# Side-chain replacements in a minibinder against NifX

The target is the nitrogen fixation protein NifX from Rhodospirillaceae.

Target sequence: MMIAFATQNLTHIDAHFGWAQHFLIYEVSAEGHTYLRTVRFKGALRADGDEGKLPPKLKALRGCALVFASDVGESAHARLSHQGVHPIVRCAGWSIAHALEDLIQTLRVRPSPWVRHAEQRRRLRRSPRRTPRLGFDGGEPTGPIRTRPAHS

Starting binder sequence: DEEILDIKEAARLIMKHFLSFFESVVKEARRNDSRRPRRYLEKLFKFYIRRLRSFAEALKKSGGDKELIAELENAITRLIELYERFIRRRR

Predicted starting complex, target first:
Amino acid sequence: MMIAFATQNLTHIDAHFGWAQHFLIYEVSAEGHTYLRTVRFKGALRADGDEGKLPPKLKALRGCALVFASDVGESAHARLSHQGVHPIVRCAGWSIAHALEDLIQTLRVRPSPWVRHAEQRRRLRRSPRRTPRLGFDGGEPTGPIRTRPAHS
Amino acid sequence: DEEILDIKEAARLIMKHFLSFFESVVKEARRNDSRRPRRYLEKLFKFYIRRLRSFAEALKKSGGDKELIAELENAITRLIELYERFIRRRR
């Protein structure tokens, strides 16, 4: 599958989607990764309410399943979802190397992990309504505590 | 508008940024200012050296630009030197 990293410094996921100067695009599978291309965007360092030029960024993501960024605005998120591109912000500040290794490891265990993670996060309400007796102090533990990369 | 960089422009941009980053990693380690665990940084060195080697290999296979291949080999040599200084600076 094709994925993109929004990056200023080309080594880390250090760019907000709307102001990224670069996308690094990779092909990724359980077997590994292959660099495909670098896309450069002009005039994208401002946060003054201009979302940058979203159409060029959306065009550059054609064929991509994922985009890693340090953050994504609501308007950009909606546009990405419409195009079938899933934004990932939980890896903000990670090296691209680390994010690639993590993704490949996840694909080796579960071939569509990003779909399952999104679905699990939506359904994190584990506790059906129950009597407040024995379970009062011990809410059922979820799996490992996950960092919430974005607030609603 | 978006600009897809050709392989020559992409390779030069990536070499510049990788060298700049790892030069700062070595400088910060020398000053005891490293923000990341040492083992994490060692893995990054190896990963990005391998990245540049992959660029050089792809260019060689395509009968590519000998000048650019030489630039990539020089950048790889420089990254290896930085890595050796990084692992040796455990005083």

All structures and outcomes here are computed predictions, and none has been measured experimentally.

## The binder's helices and N-terminal strand

What does Leu13Ile/Lys43Arg do to the starting design, the initial baseline? The predicted effect is strongly negative. Leu13, in the binder's first helix, rests against target Leu10, while Lys43, in the second, only grazes target Glu101. Both replacements are conservative, yet the variant finds no reliable pose, and the contacts do not explain why.

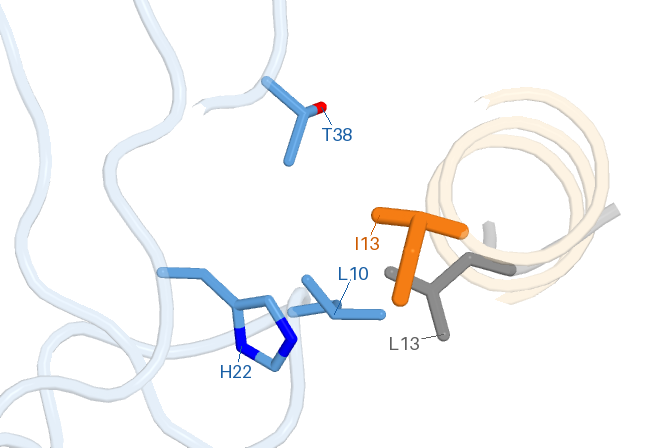
Leu13Ile near target Leu10, His22 and Thr38, with the old side chain gray, the new one orange and target residues blue. Each close-up shows one of several predicted models, with close polar atoms joined by dashes; the description keeps to bonds found in a majority of the models.

How does Leu13Ile/His17Ala compare? The prediction is essentially unchanged, and the baseline stays. Both first-helix positions still touch target Leu10, though the small Ala17 no longer reaches target Asn9. Isoleucine appears tolerable here, which casts suspicion on Lys43Arg in the previous trial.

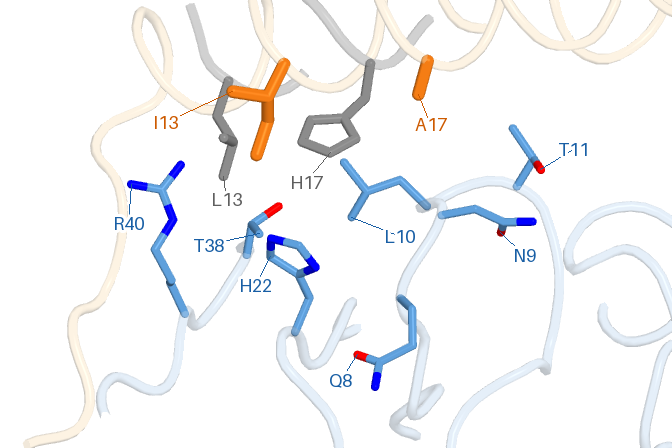
His17Ala and Leu13Ile beside target Asn9, Leu10 and Thr11.

What follows from Glu2Gln/Arg51Tyr? Predicted affinity falls sharply. On the binder's strand, neutral Gln2 stays against target Val39, Phe41 and Pro56 but loses the salt bridge to target Lys59. Tyr51, in the second helix, gains a hydrogen bond to target Tyr26, while binder Arg36 and Tyr40 lose their hydrogen bonds. The missing charge is one plausible cause.

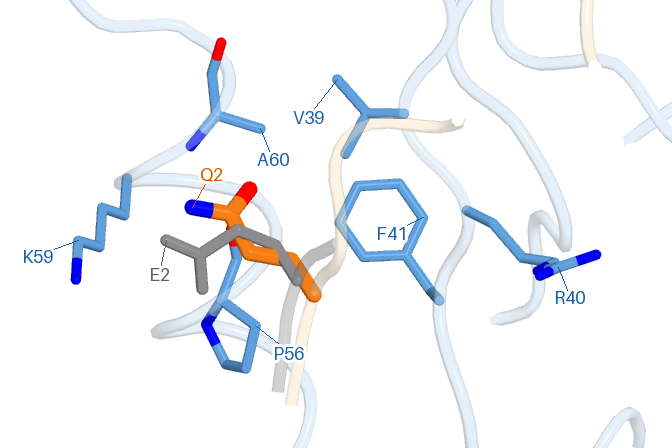
Glu2Gln among target Val39, Phe41, Pro56 and Lys59.

How does Asp1Val/Glu9Leu fare? It comes out far behind in the prediction, with no dependable placement. Terminal Asp1 only brushes target Lys42 and Pro56, as first-helix Glu9 does target Arg40. Even so, trading acids for hydrocarbons may weaken attraction to this basic patch.

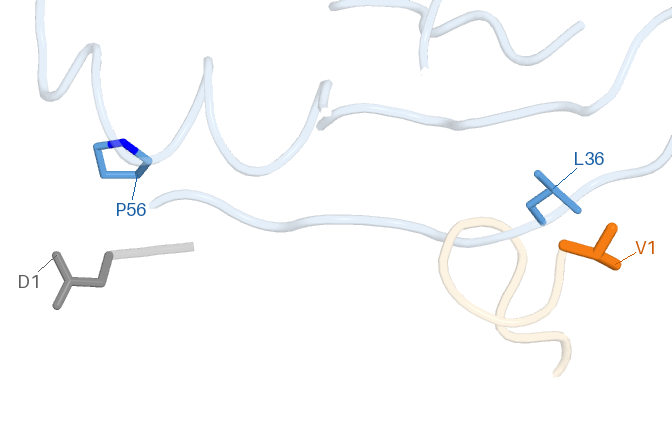
Asp1Val, overlaid on the baseline pose, near target Leu36 and Pro56.

What happens with Tyr40Asn/Phe47Gln? The variant is predicted to bind much worse and has no settled pose. In the second helix, Tyr40 hydrogen-bonds to target Ser95 and leans on target His98, while Phe47 covers target His33 and Ala97. Smaller amides probably cannot replace those broad aromatic surfaces.

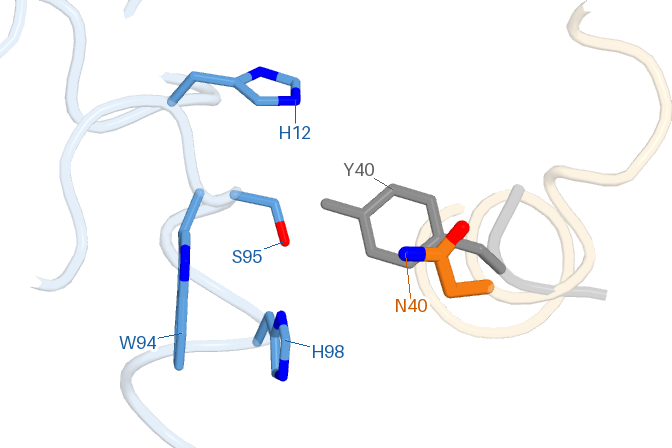
Tyr40Asn, overlaid on the baseline pose, near target Ser95 and His98.

Where does Ile4Val/His17Gln land? It comes out ahead in the prediction and becomes the baseline. Val4 keeps the strand's contact with target Arg37, and Gln17 keeps target Leu10 while leaving target Asn9. Binder Lys43 gains a salt bridge to target Glu101, although binder Arg36 and Tyr48 each lose a hydrogen bond. The benefit may be indirect, and neither replacement can be credited alone.

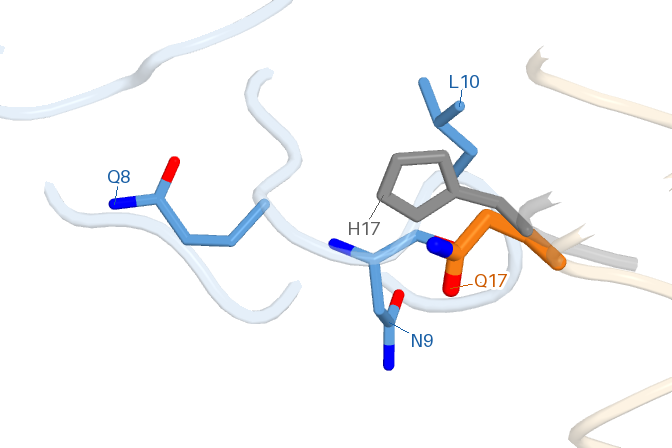
His17Gln beside target Gln8, Asn9 and Leu10.

What is the effect of Glu2Asp/Ala10Val? Predicted affinity drops steeply, and no reliable complex emerges. Asp2 retains the charge but may be too short to lie across target Val39 and Phe41 and reach target Lys59. In the first helix, branched Val10 could also crowd target Tyr35 and Thr38, which alanine only skims.

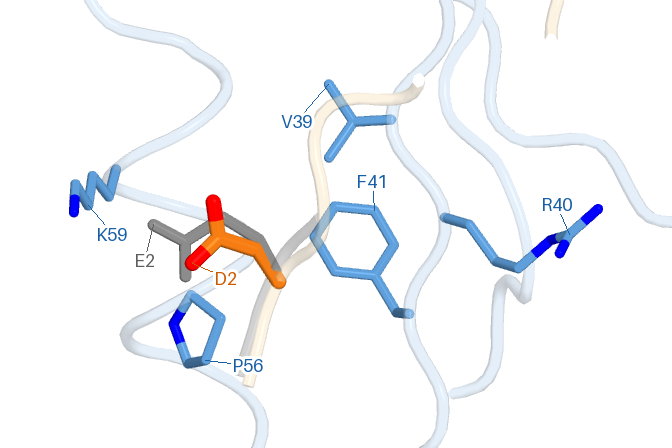
Glu2Asp near target Val39, Phe41 and Lys59.

What does Leu13Lys/Phe47Trp bring? The predicted effect is heavily negative, leaving the pose uncertain. Lysine puts a charge where Leu13 meets the hydrophobic target Leu10. Tryptophan may be too large for the space Phe47 fills against target His33, Ala97 and Leu100.

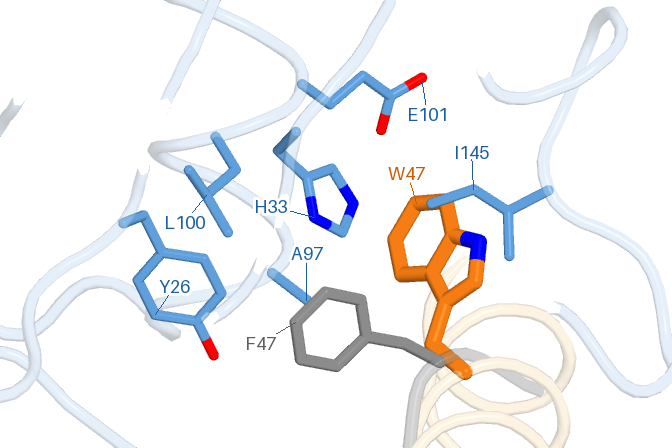
Phe47Trp, overlaid on the baseline pose, near target His33, Ala97 and Leu100.

How does the binder respond to Glu2Lys/Phe21Leu? It is predicted to bind far worse. Lys2 keeps the packing but turns the salt bridge with target Lys59 into a likely repulsion. Leu21, in the first helix, still touches target His12 and adds target Thr11. The binder shifts, and its Lys43 loses the bridge to target Glu101.

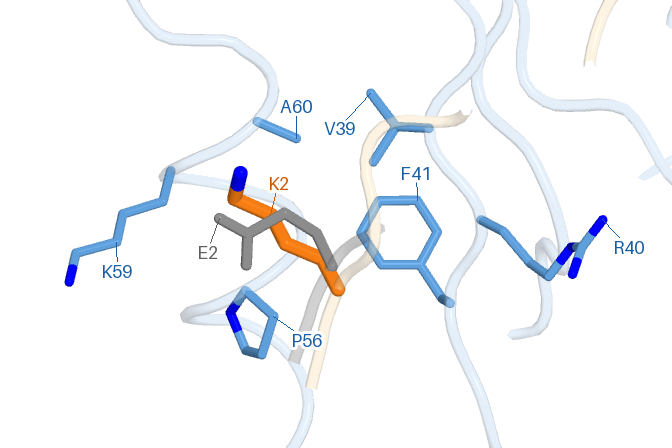
Glu2Lys among target Val39, Phe41, Pro56 and Lys59.

What about Phe18Arg/Leu44Ile? This pair falls far behind in the prediction, without a trustworthy pose. Phe18, in the first helix, lies on target Thr11, and a flexible, charged arginine may cover it poorly. Second-helix Leu44 has only glancing contact with target Ser95 and Ala97, so its part is unclear.

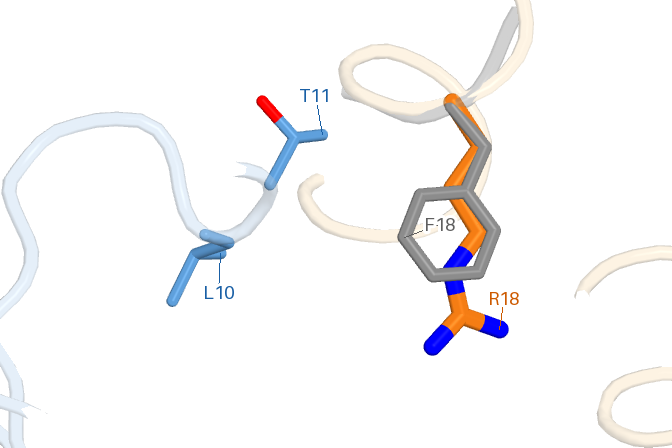
Phe18Arg, overlaid on the baseline pose, near target Leu10 and Thr11.

## The strand pairing and the second helix

What comes of Glu3Gly/Val4Glu? Predicted affinity falls a long way. Gly3 keeps the backbone hydrogen bond to target Arg40 but loses the salt bridge, and Glu4 touches target Arg37 without forming one. The pose moves, separating binder Glu2 from target Lys59. Flexible glycine and the loss of strand-favoring valine may loosen this segment.

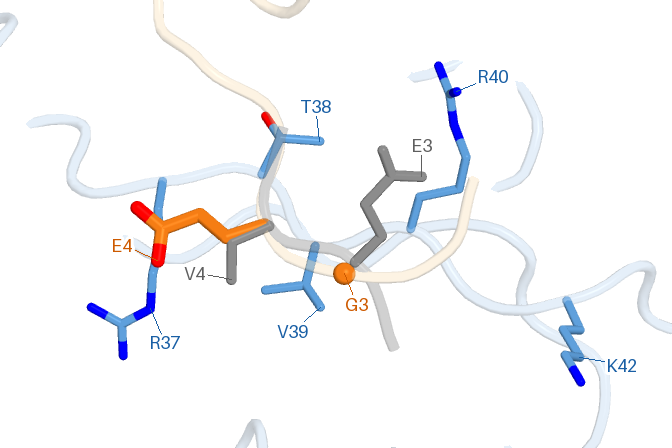
Glu3Gly and Val4Glu along target Arg37, Thr38, Val39 and Arg40.

How does Tyr48Ser/Phe55Ala perform? The predicted effect is severely negative, and the binder cannot be placed with confidence. In the second helix, Tyr48 hydrogen-bonds to the backbone of target Thr11, and Phe55 sits against target Tyr35. Serine and alanine are probably too short to reach either partner.

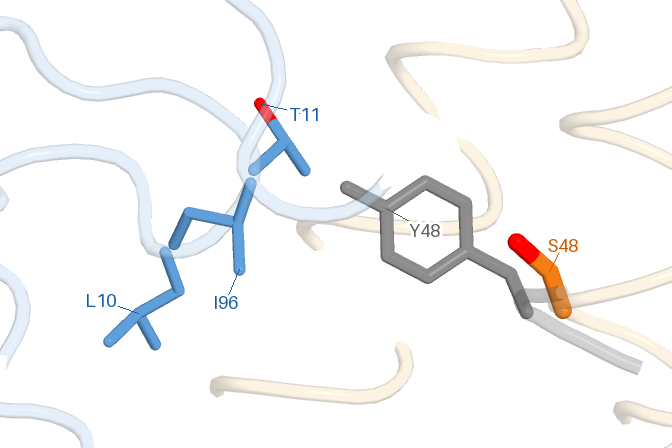
Tyr48Ser, overlaid on the baseline pose, near target Leu10, Thr11 and Ile96.

Where does Arg50Phe/Ser54Asp stand? It is predicted to bind much worse and yields no convincing pose. Neither second-helix position has a consistent target contact in the baseline, so the contacts leave this result unexplained.

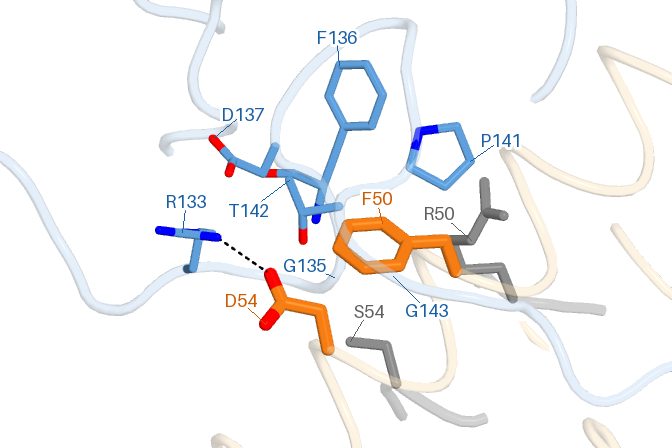
Arg50Phe and Ser54Asp with target Arg133, Phe136, Asp137 and Pro141.

What results from Glu2Phe/Phe55Ala? The variant comes out far behind in the prediction, in a shifted pose. Phe2 retains the packing and adds target Ala60, but cannot form a salt bridge with target Lys59. Ala55 loses target Tyr35. Extra hydrophobic contact at position 2 apparently does not make up for these losses.

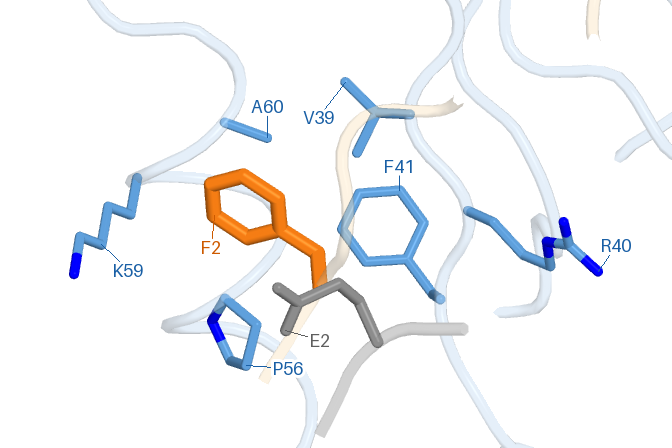
Glu2Phe among target Phe41, Pro56, Lys59 and Ala60.

What does Phe21Tyr/Lys43Ile do? Predicted affinity rises, and this variant becomes the baseline. Tyr21 keeps a ring against target His12 and adds a hydrogen bond to it, as its hydroxyl allows. Ile43 gives up the salt bridge to target Glu101 and instead nestles against that residue and target His98. Binder Arg39 takes over the bridge, and binder Tyr40 and Leu44 make new contacts with target His98. Either replacement, or both, could supply the gain.

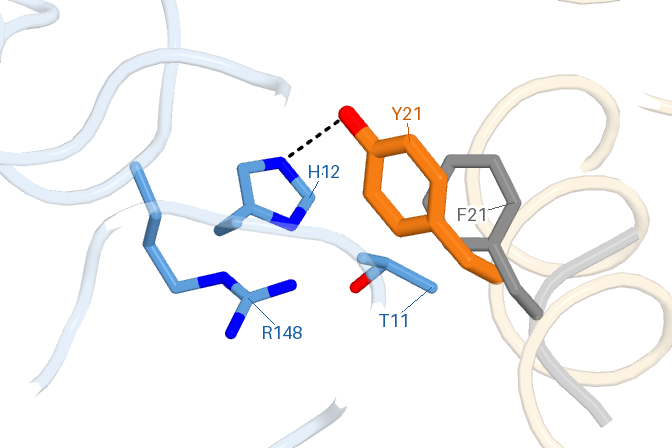
Phe21Tyr beside target Thr11 and His12.

## The N-terminus and neighboring helix contacts

How does Asp1Ser/Phe18Ile turn out? The predicted effect is negative. In this baseline, Asp1 forms a salt bridge with target Lys53, which neutral serine cannot keep. Ile18 only grazes target Thr11, where the larger ring made firm contact. The binder also shifts, breaking the bridge between its Arg39 and target Glu101.

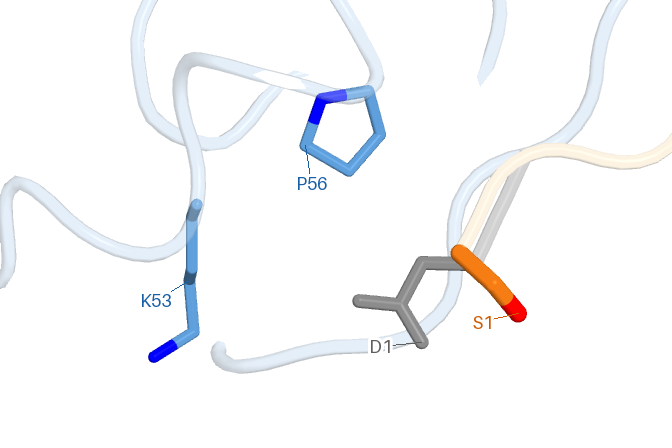
Asp1Ser near target Lys53 and Pro56.

What is the outcome of Asp1Glu/Phe55Leu? The variant is predicted to bind far worse. Glu1 is still acidic yet loses the bridge to target Lys53, suggesting that length matters too. Leu55 scarcely reaches target Tyr35, probably for want of a broad ring. A new hydrogen bond from binder Arg51 to target Tyr26 does not compensate.

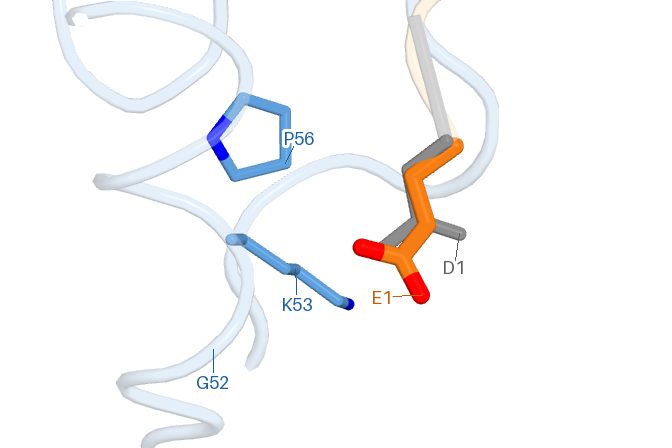
Asp1Glu near target Gly52, Lys53 and Pro56.

How does Glu3Asn/Gln17Asn measure up? It comes out about level in the prediction, so the baseline is kept. Asn3 preserves the backbone hydrogen bond to target Arg40 without the salt bridge, and Asn17 still meets target Leu10. The pose shifts and binder Glu2 loses some packing. The charge at position 3 therefore seems dispensable.

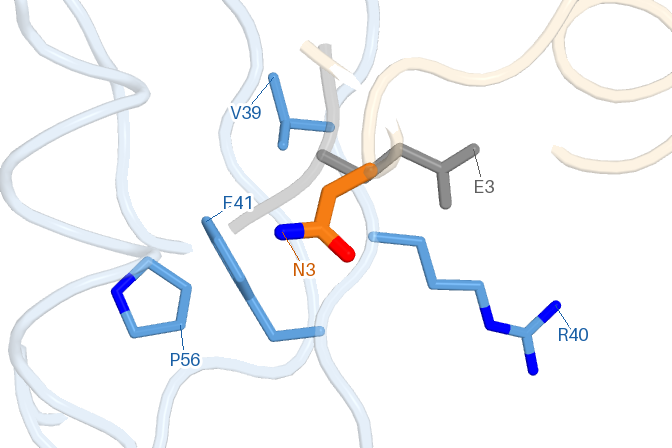
Glu3Asn beside target Val39, Arg40 and Phe41.

## The whole interface

The best design carries Ile4Val/His17Gln/Phe21Tyr/Lys43Ile. It is predicted to bind far better than the starting design, with a confidently modelled interface.

Final binder sequence: DEEVLDIKEAARLIMKQFLSYFESVVKEARRNDSRRPRRYLEILFKFYIRRLRSFAEALKKSGGDKELIAELENAITRLIELYERFIRRRR

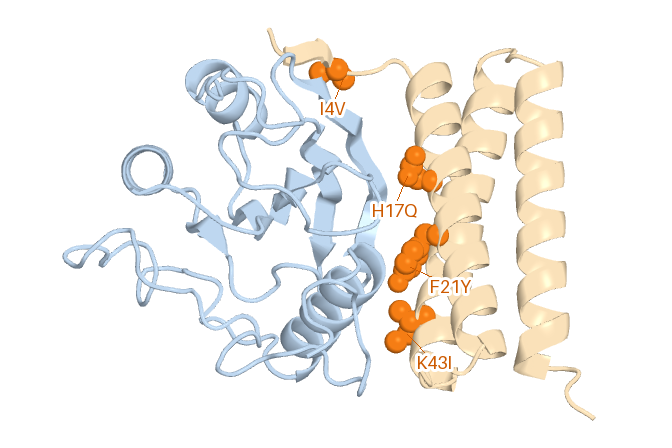
The final complex, with the target pale blue, the binder pale orange and side chains that differ from the start as orange spheres.

Because replacements came in pairs, preferences at single positions remain inferences. The predictions favor a short strand whose residues 3 and 5 pair with the backbone of target Arg40 and Thr38. Valine suits position 4, and binder Asp1 and Glu2 supply acids of the appropriate length for target Lys53 and Lys59.

In the first helix, they favor Phe18 on target Thr11 and a hydrogen-bonding ring, Tyr21, at target His12. Position 17 accepts glutamine, asparagine or alanine beside target Leu10. In the second helix, they favor Tyr40, Ile43 and Leu44 around target His98, Arg39 opposite target Glu101, Phe47 against target His33, Ala97 and Leu100, and Phe55 on target Tyr35.

The changes to avoid, judging by the predictions, are replacing the acids at positions 1 and 2, putting glycine in the strand, charging positions 13 or 18, shrinking the aromatics at 18, 40, 47, 48 or 55, and enlarging Phe47.